Student: A cysteine flanked by glycines sits in a loop at this site on a DUF3304 domain-containing protein from Klebsiella. Our binder is a nanobody, with both chains numbered sequentially rather than by an antibody scheme.

Target: DGMSGADLNLYNHGPDAIVSVQANGYGGPGANSSGGGGGFCCVMVPDVWRPGLTAKITWTSDPNAWIDPKHIPDDHASHYQRHGPITVPIERWEKGQGCGFDVHIFPCDKVRIVRSCIPPGQPGYPVPQSPPDWKQRAQKILIK

Starting nanobody: EVQLVESGGGLVQAGGSLRLSCVASGISISGRSLAWYRQPPGNERDWVATIGKEKPFYADSVKGRFTVSRDNAKNTLYLQMNSLEPEDTATYYCWDRRTHIWGQGTLVTVSS

This is the structural model for those sequences.
Amino acid sequence: DGMSGADLNLYNHGPDAIVSVQANGYGGPGANSSGGGGGFCCVMVPDVWRPGLTAKITWTSDPNAWIDPKHIPDDHASHYQRHGPITVPIERWEKGQGCGFDVHIFPCDKVRIVRSCIPPGQPGYPVPQSPPDWKQRAQKILIK
Amino acid sequence: EVQLVESGGGLVQAGGSLRLSCVASGISISGRSLAWYRQPPGNERDWVATIGKEKPFYADSVKGRFTVSRDNAKNTLYLQMNSLEPEDTATYYCWDRRTHIWGQGTLVTVSS
């Protein structure tokens, strides 16, 4: 059974910035609240879905900042919160929907992993869009 | 530097056809997931089509009328638009899923 590299995308549904994510040890991007994307190549994923597929997800969040290395210089580690590792099922994708490896992180350490050629926010994408208040909360952090 | 440049937009009568091009530089499009989006005047960007590894995917509003394809030798993504309707009027953008980079857009106006 074949394995292929997939672009690792992160979608942040929580109020805190995510500084980094890893899936099975492969590094991925950060994402501000209600943000996402910026795929990193590549996490290895089987070409065909089967029951029992999982990935180990770890991530680091920063409740006090939008992701900008110049914004959080020397004391950044004192604010970071580490999450995981958690073993997360890779949700069944329809044949041909393997266009990426999308890690969705929600409040209270809930994580979903989906693969789709339909983008987030569109009909048929497995994960609903974040509520608008996450964006307002992230904007309030930037303004303050 | 990754760049995507759309072209082929213009004014066309309802029922007509256009083919849009998106020329990529700084990346190879071979085996890569790219998409077409469109932004009608005064509205948000809407997804139109994705070209995936095995097959293309289309928004319901364009199924059967639009076809996405690529030419790896020219590093170019295409959108063939047939049976155009006035509601297809929009600025059309190509988008690279991996880098999240957008092109500048090409305007399509469909007149009655």

Tutor: That is target Cys99. Every structure and every shift in binding here is computed, with no measurement to confirm it. Each trial modifies the incumbent, the best design so far, and is compared with it.

Student: Could R97K, in the binder's CDR3, boost predicted binding?

Tutor: No, it likely reduces it. Arg97 packs against target Cys99, hydrogen-bonds to the backbone of Cys99 and Ser116, and forms a salt bridge with Asp102. The lysine variant cannot be placed confidently. Lysine keeps the charge but probably cannot serve as many partners as arginine's branched tip.

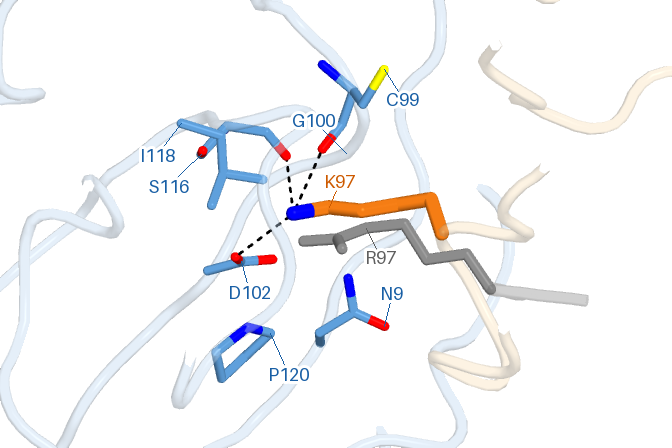
R97K near target Cys99, Asp102 and Ser116, with the old side chain gray, the new one orange and target residues blue. In every panel, a dashed line is a polar contact in that particular model; the text follows the consensus of the predictions, so the two can differ.

Student: Is modelled binding lower or higher after R98S, next door?

Tutor: Lower. Arg98 lies against target Asp7 and Cys41, with a salt bridge to Asp7 and a backbone-to-backbone hydrogen bond to Gly39. Serine, short and neutral, cannot supply that salt bridge, and no reliable pose emerges.

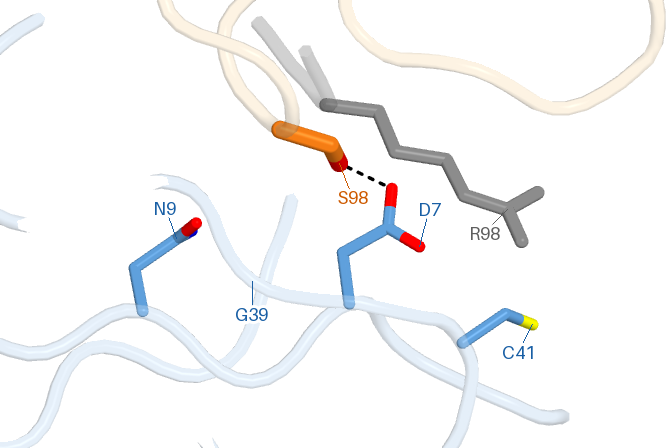
R98S beside target Asp7, Gly39 and Cys41.

Student: Which direction does predicted affinity move with R98W?

Tutor: Downward, again with an uncertain pose. Tryptophan offers bulk but no positive charge for target Asp7, so size alone seems insufficient.

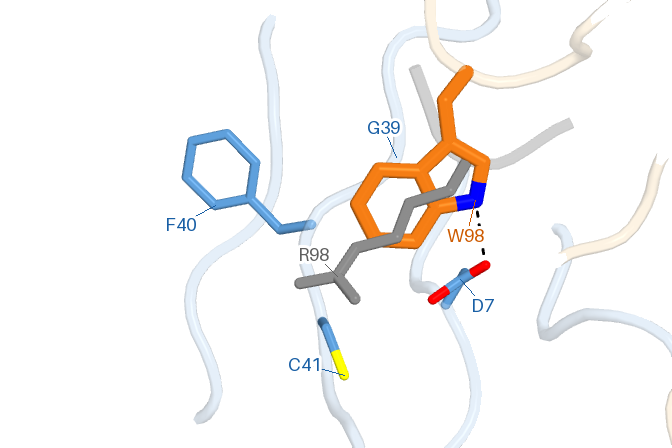
R98W beside target Asp7, Phe40 and Cys41.

Student: Should H100W, also in CDR3, be considered a downgrade?

Tutor: No, it is a large predicted upgrade and becomes the incumbent. His100 rests on target Gly37 and Gly38. Tryptophan keeps those contacts, adds Asn9, Tyr11, Gly36, Trp134 and Arg137, and hydrogen-bonds to Asn9. Glycines leave their backbone exposed, which plausibly suits a broad, flat ring.

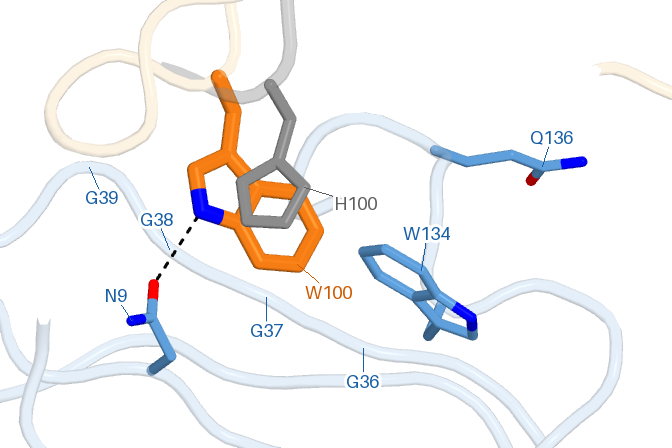
H100W beside target Asn9, Gly36 to Gly39 and Trp134.

Student: Does T50D, in CDR2, reduce the expected affinity?

Tutor: Yes, sharply. Thr50 packs against target Cys117 and hydrogen-bonds to its backbone, whereas the aspartate variant has no dependable placement. Burying a charge where a hydroxyl and methyl fit is probably costly.

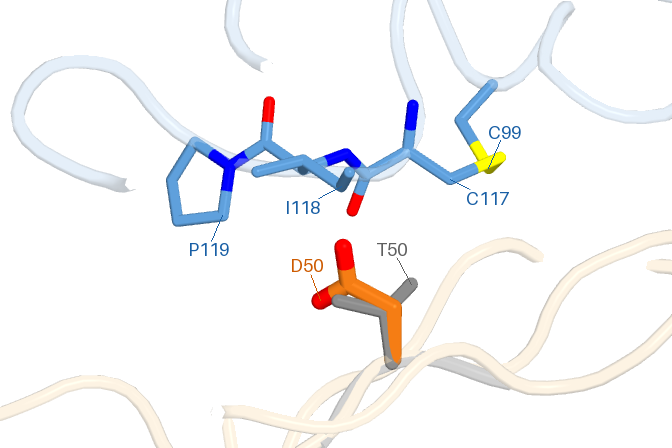
T50D laid onto the earlier pose, near target Cys117, Ile118 and Pro119.

Student: Could E54R in CDR2, together with R98N, boost binding?

Tutor: No, the pair likely reduces it greatly. Glu54 ordinarily rests on target Gly96 and Arg98 pairs with Asp7, but now the pose is unresolved. Losing that salt bridge could explain it, though the charge reversal at 54 may contribute.

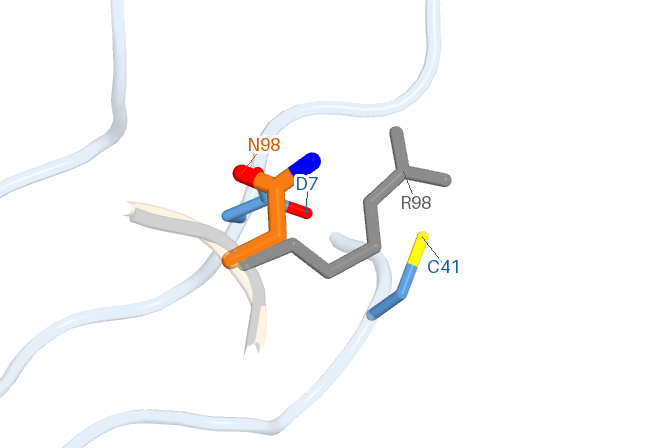
R98N laid onto the earlier pose, near target Asp7 and Cys41.

Student: Is computed binding lower or higher after K55F, in CDR2?

Tutor: Lower. Lys55 has no lasting contact, while phenylalanine leans on target Lys95 and Gly96. Binder Lys53 gains a hydrogen bond to target Ser4, and Trp100 loses target Gly36. These contacts don't explain the decline.

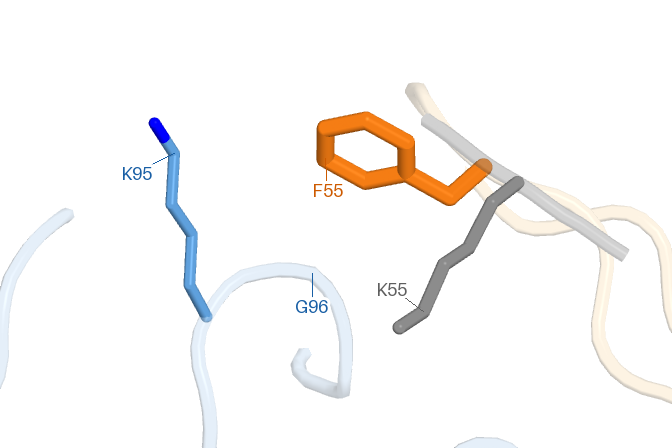
K55F beside target Lys95 and Gly96.

Student: Which way does predicted affinity move with G52N, in the same loop?

Tutor: Downward. Gly52 only grazes target Cys99 and Cys117. Asparagine packs against Cys99, but binder Trp100 loses target Trp134. A side chain here may nudge the nanobody out of position.

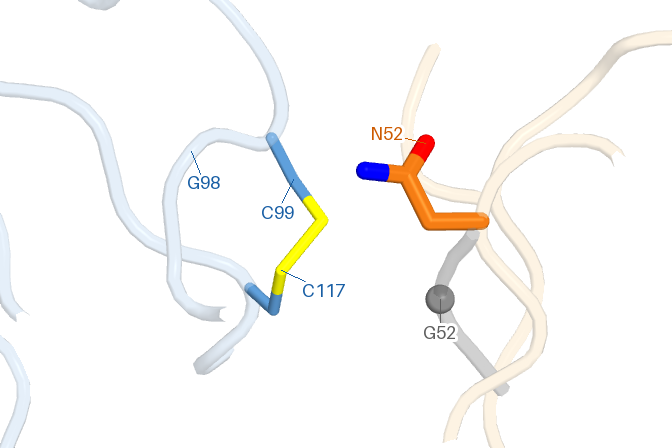
G52N beside target Gly98, Cys99 and Cys117.

Student: Is E54I with W100N a downgrade from the incumbent?

Tutor: Yes, a predicted downgrade. Isoleucine rests on target Gly96 just as glutamate does, but Asn100 retains only Gly37 from tryptophan's wide footprint. That shrinkage is the likelier cause, although the substitutions are not separated.

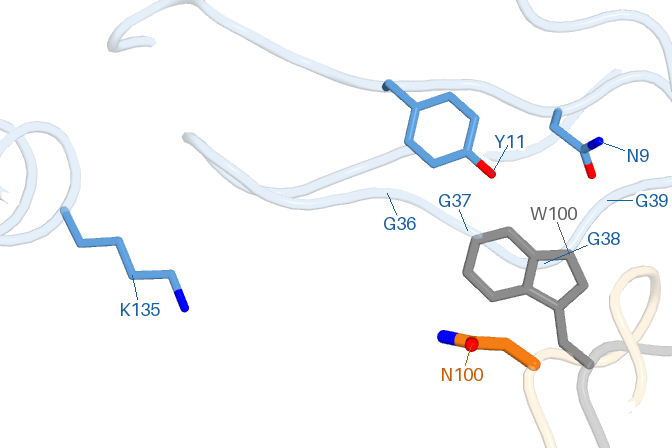
W100N beside target Asn9, Tyr11 and Gly36 to Gly39.

Student: Does T99E, in CDR3, reduce modelled affinity?

Tutor: No, it raises it, and this variant becomes the incumbent. Thr99 brushes target Gly39 and Arg137, and glutamate holds no steady contact. Elsewhere, binder Trp47 gains a backbone hydrogen bond to target Gln122, Trp95 meets Pro119, and Trp100 gains Lys135 while losing Gly36. The benefit may be indirect, or reflect attraction to nearby target Lys140.

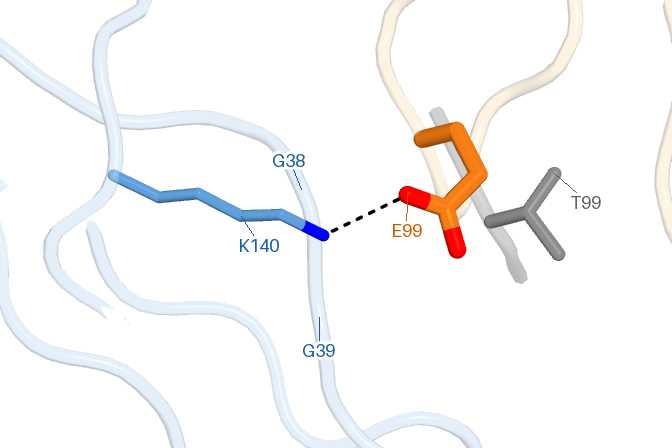
T99E near target Gly38, Gly39 and Lys140.

Student: Could G52N boost binding on this new background?

Tutor: No, it likely reduces it steeply. Where glycine skims target Cys99 and Cys117, asparagine packs against both and hydrogen-bonds to the Gly98 backbone. Yet binder Trp47 loses its bond to Gln122, and Trp100 loses Lys135. The local gain seems to cost the wider fit.

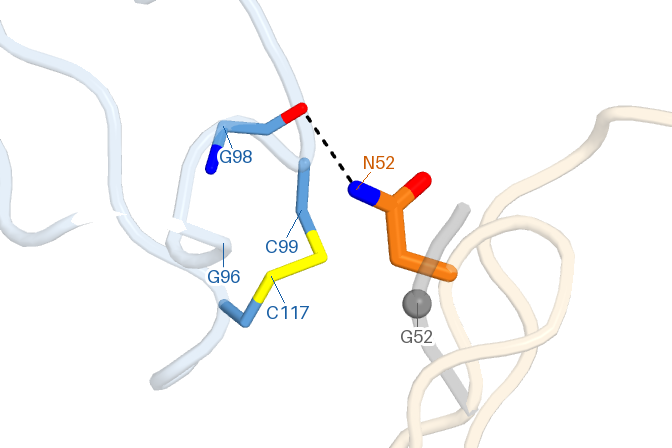
G52N beside target Gly98, Cys99 and Cys117.

Student: Is predicted binding lower or higher after the reversion W100H?

Tutor: Much lower. Trp100 now covers target Tyr11, Gly37, Pro120 and Lys135, whereas histidine just skims Gly37 and Gly38. Binder Tyr37 and Trp95 also leave Pro119, and Trp47 loses its Gln122 bond, suggesting that the large ring steadies the whole interface.

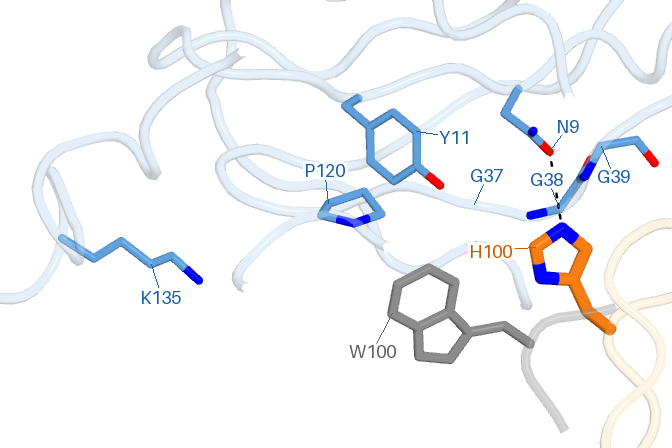
W100H near target Tyr11, Gly37, Pro120 and Lys135.

Student: Which direction does expected affinity take with R98H?

Tutor: Far downward, with no trustworthy pose. Histidine is shorter than arginine and mostly neutral, so it probably cannot sustain the salt bridge to target Asp7.

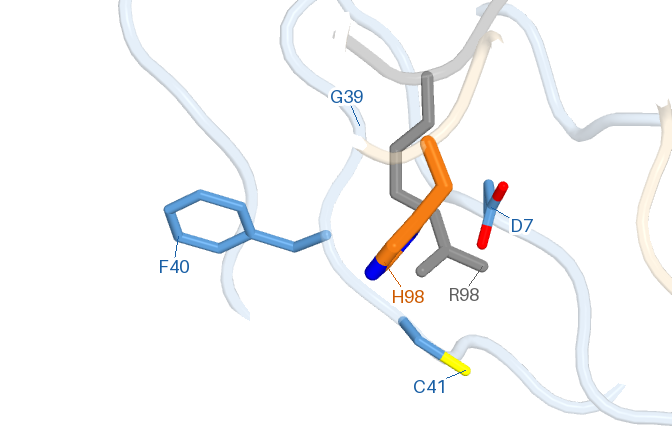
R98H beside target Asp7, Gly39 and Cys41.

Student: Should we consider W100M a downgrade?

Tutor: Yes, a large predicted one. Methionine touches target Gly37 and Gly38 but misses Tyr11, Pro120 and Lys135. The pose shifts, separating binder Trp95 from Pro119 and Arg97 from its packing on Cys99, and breaking Trp47's bond to Gln122. A flexible hydrophobic chain apparently cannot replace the broad ring.

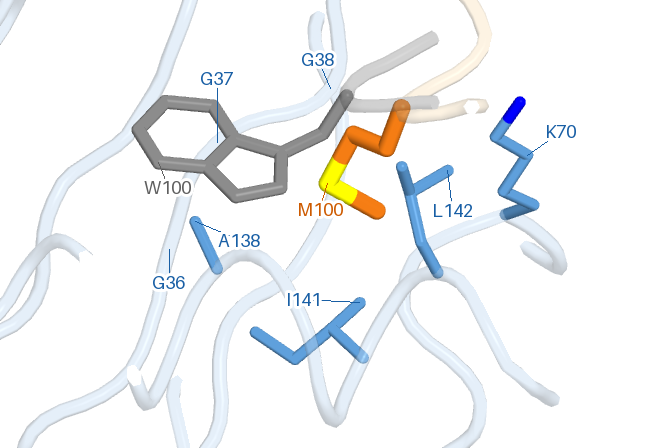
W100M near target Gly36, Gly37 and Gly38.

Student: Does G52R reduce computed affinity?

Tutor: Yes, severely, and the variant cannot be positioned reliably. Glycine sits close to target Cys99 and Cys117, probably leaving too little room for arginine.

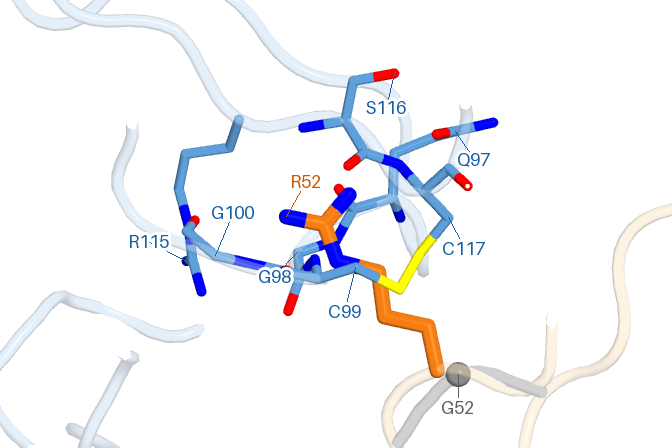
G52R laid onto the earlier pose, near target Gly98, Cys99 and Cys117.

Student: Could G52N and W100H together boost binding?

Tutor: No, they likely reduce it greatly. Asn52 packs against target Cys99 and Cys117 and hydrogen-bonds to the backbone of Gly96 and Gly98, but His100 hardly reaches Gly37 and Gly38, and the pose moves. Each substitution is unfavorable alone, and neither rescues the other.

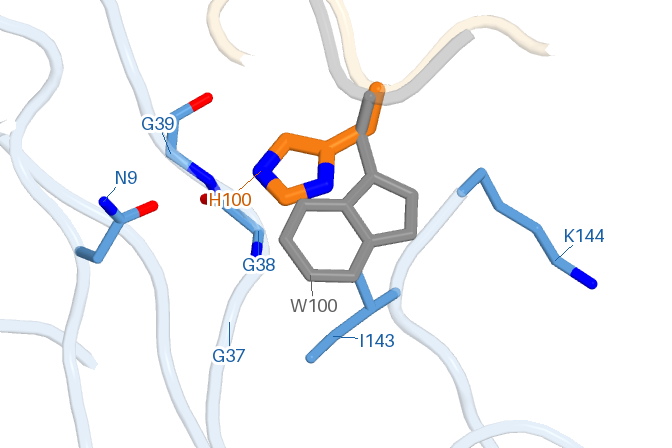
W100H near target Asn9 and Gly37 to Gly39, with the old binder laid onto the new pose.

Student: Is modelled binding lower or higher after S33N in CDR1 plus F57L in CDR2?

Tutor: Higher, and both carry forward into the incumbent. Asn33 packs against target Cys99, as serine does. Leu57 keeps phenylalanine's contacts with Gln97 and Cys117 but trades Gly96 for Ile118, while binder Glu54 gains a hydrogen bond to the Gly96 backbone. Leucine may nestle better against isoleucine, but neither substitution can be credited alone.

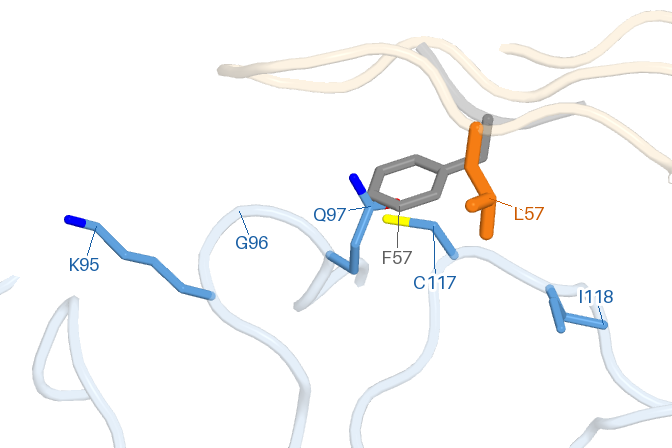
F57L beside target Gly96, Gln97, Cys117 and Ile118.

Student: Which direction does predicted affinity move with K53L, in CDR2?

Tutor: Sharply downward. Lys53 hydrogen-bonds to the backbone of target Gly5, while leucine, with no side-chain donor, finds no stable contact. Binder Arg97 also loses its packing on Cys99, and Trp100 on Lys135, so the lysine may act as a tether.

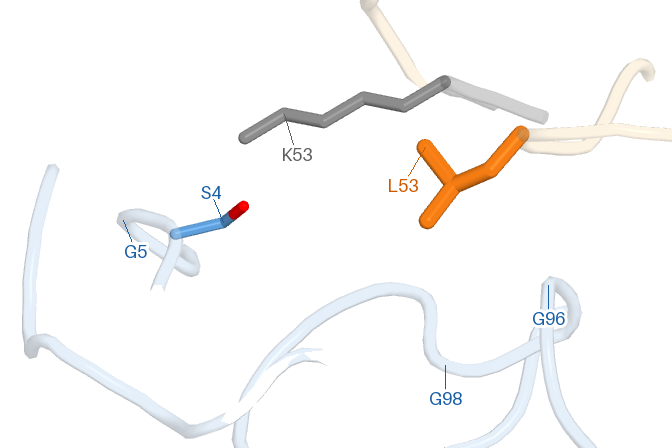
K53L near target Ser4, Gly5 and Gly96.

Student: Which design comes out best overall?

Tutor: The one carrying S33N, F57L, T99E and H100W. It is predicted to bind far better than the start, with a confidently modelled interface in which binder Glu99 now forms a salt bridge with target Lys140.

Final nanobody: EVQLVESGGGLVQAGGSLRLSCVASGISISGRNLAWYRQPPGNERDWVATIGKEKPLYADSVKGRFTVSRDNAKNTLYLQMNSLEPEDTATYYCWDRREWIWGQGTLVTVSS

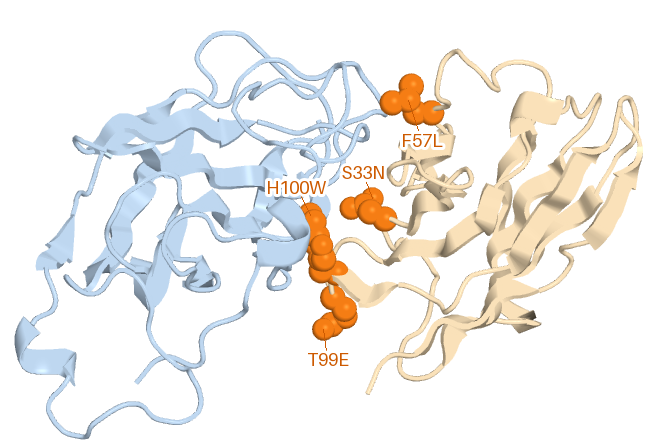
The final complex, with the target pale blue, the binder pale orange and side chains that differ from the start as orange spheres.

Student: So what does this target want from a binder?

Tutor: In CDR3, the predictions favor arginines at 97 and 98 to pair with target Asp102 and Asp7, glutamate at 99, and tryptophan at 100 to span the glycine stretch, Tyr11 and Lys135. In CDR2, they favor threonine at 50 against target Cys117, glycine at 52, and lysine at 53 to reach the Gly5 backbone. Asn33 and Leu57 are supported as a pair, while binder Tyr37, Trp47 and Trp95 supply aromatic packing around target Pro119.

They argue against replacing either arginine, shrinking the side chain at 100, or introducing aspartate at 50, a side chain at 52, leucine at 53 or phenylalanine at 55. Extra local contacts are no guarantee of better predicted binding, especially when others are lost elsewhere.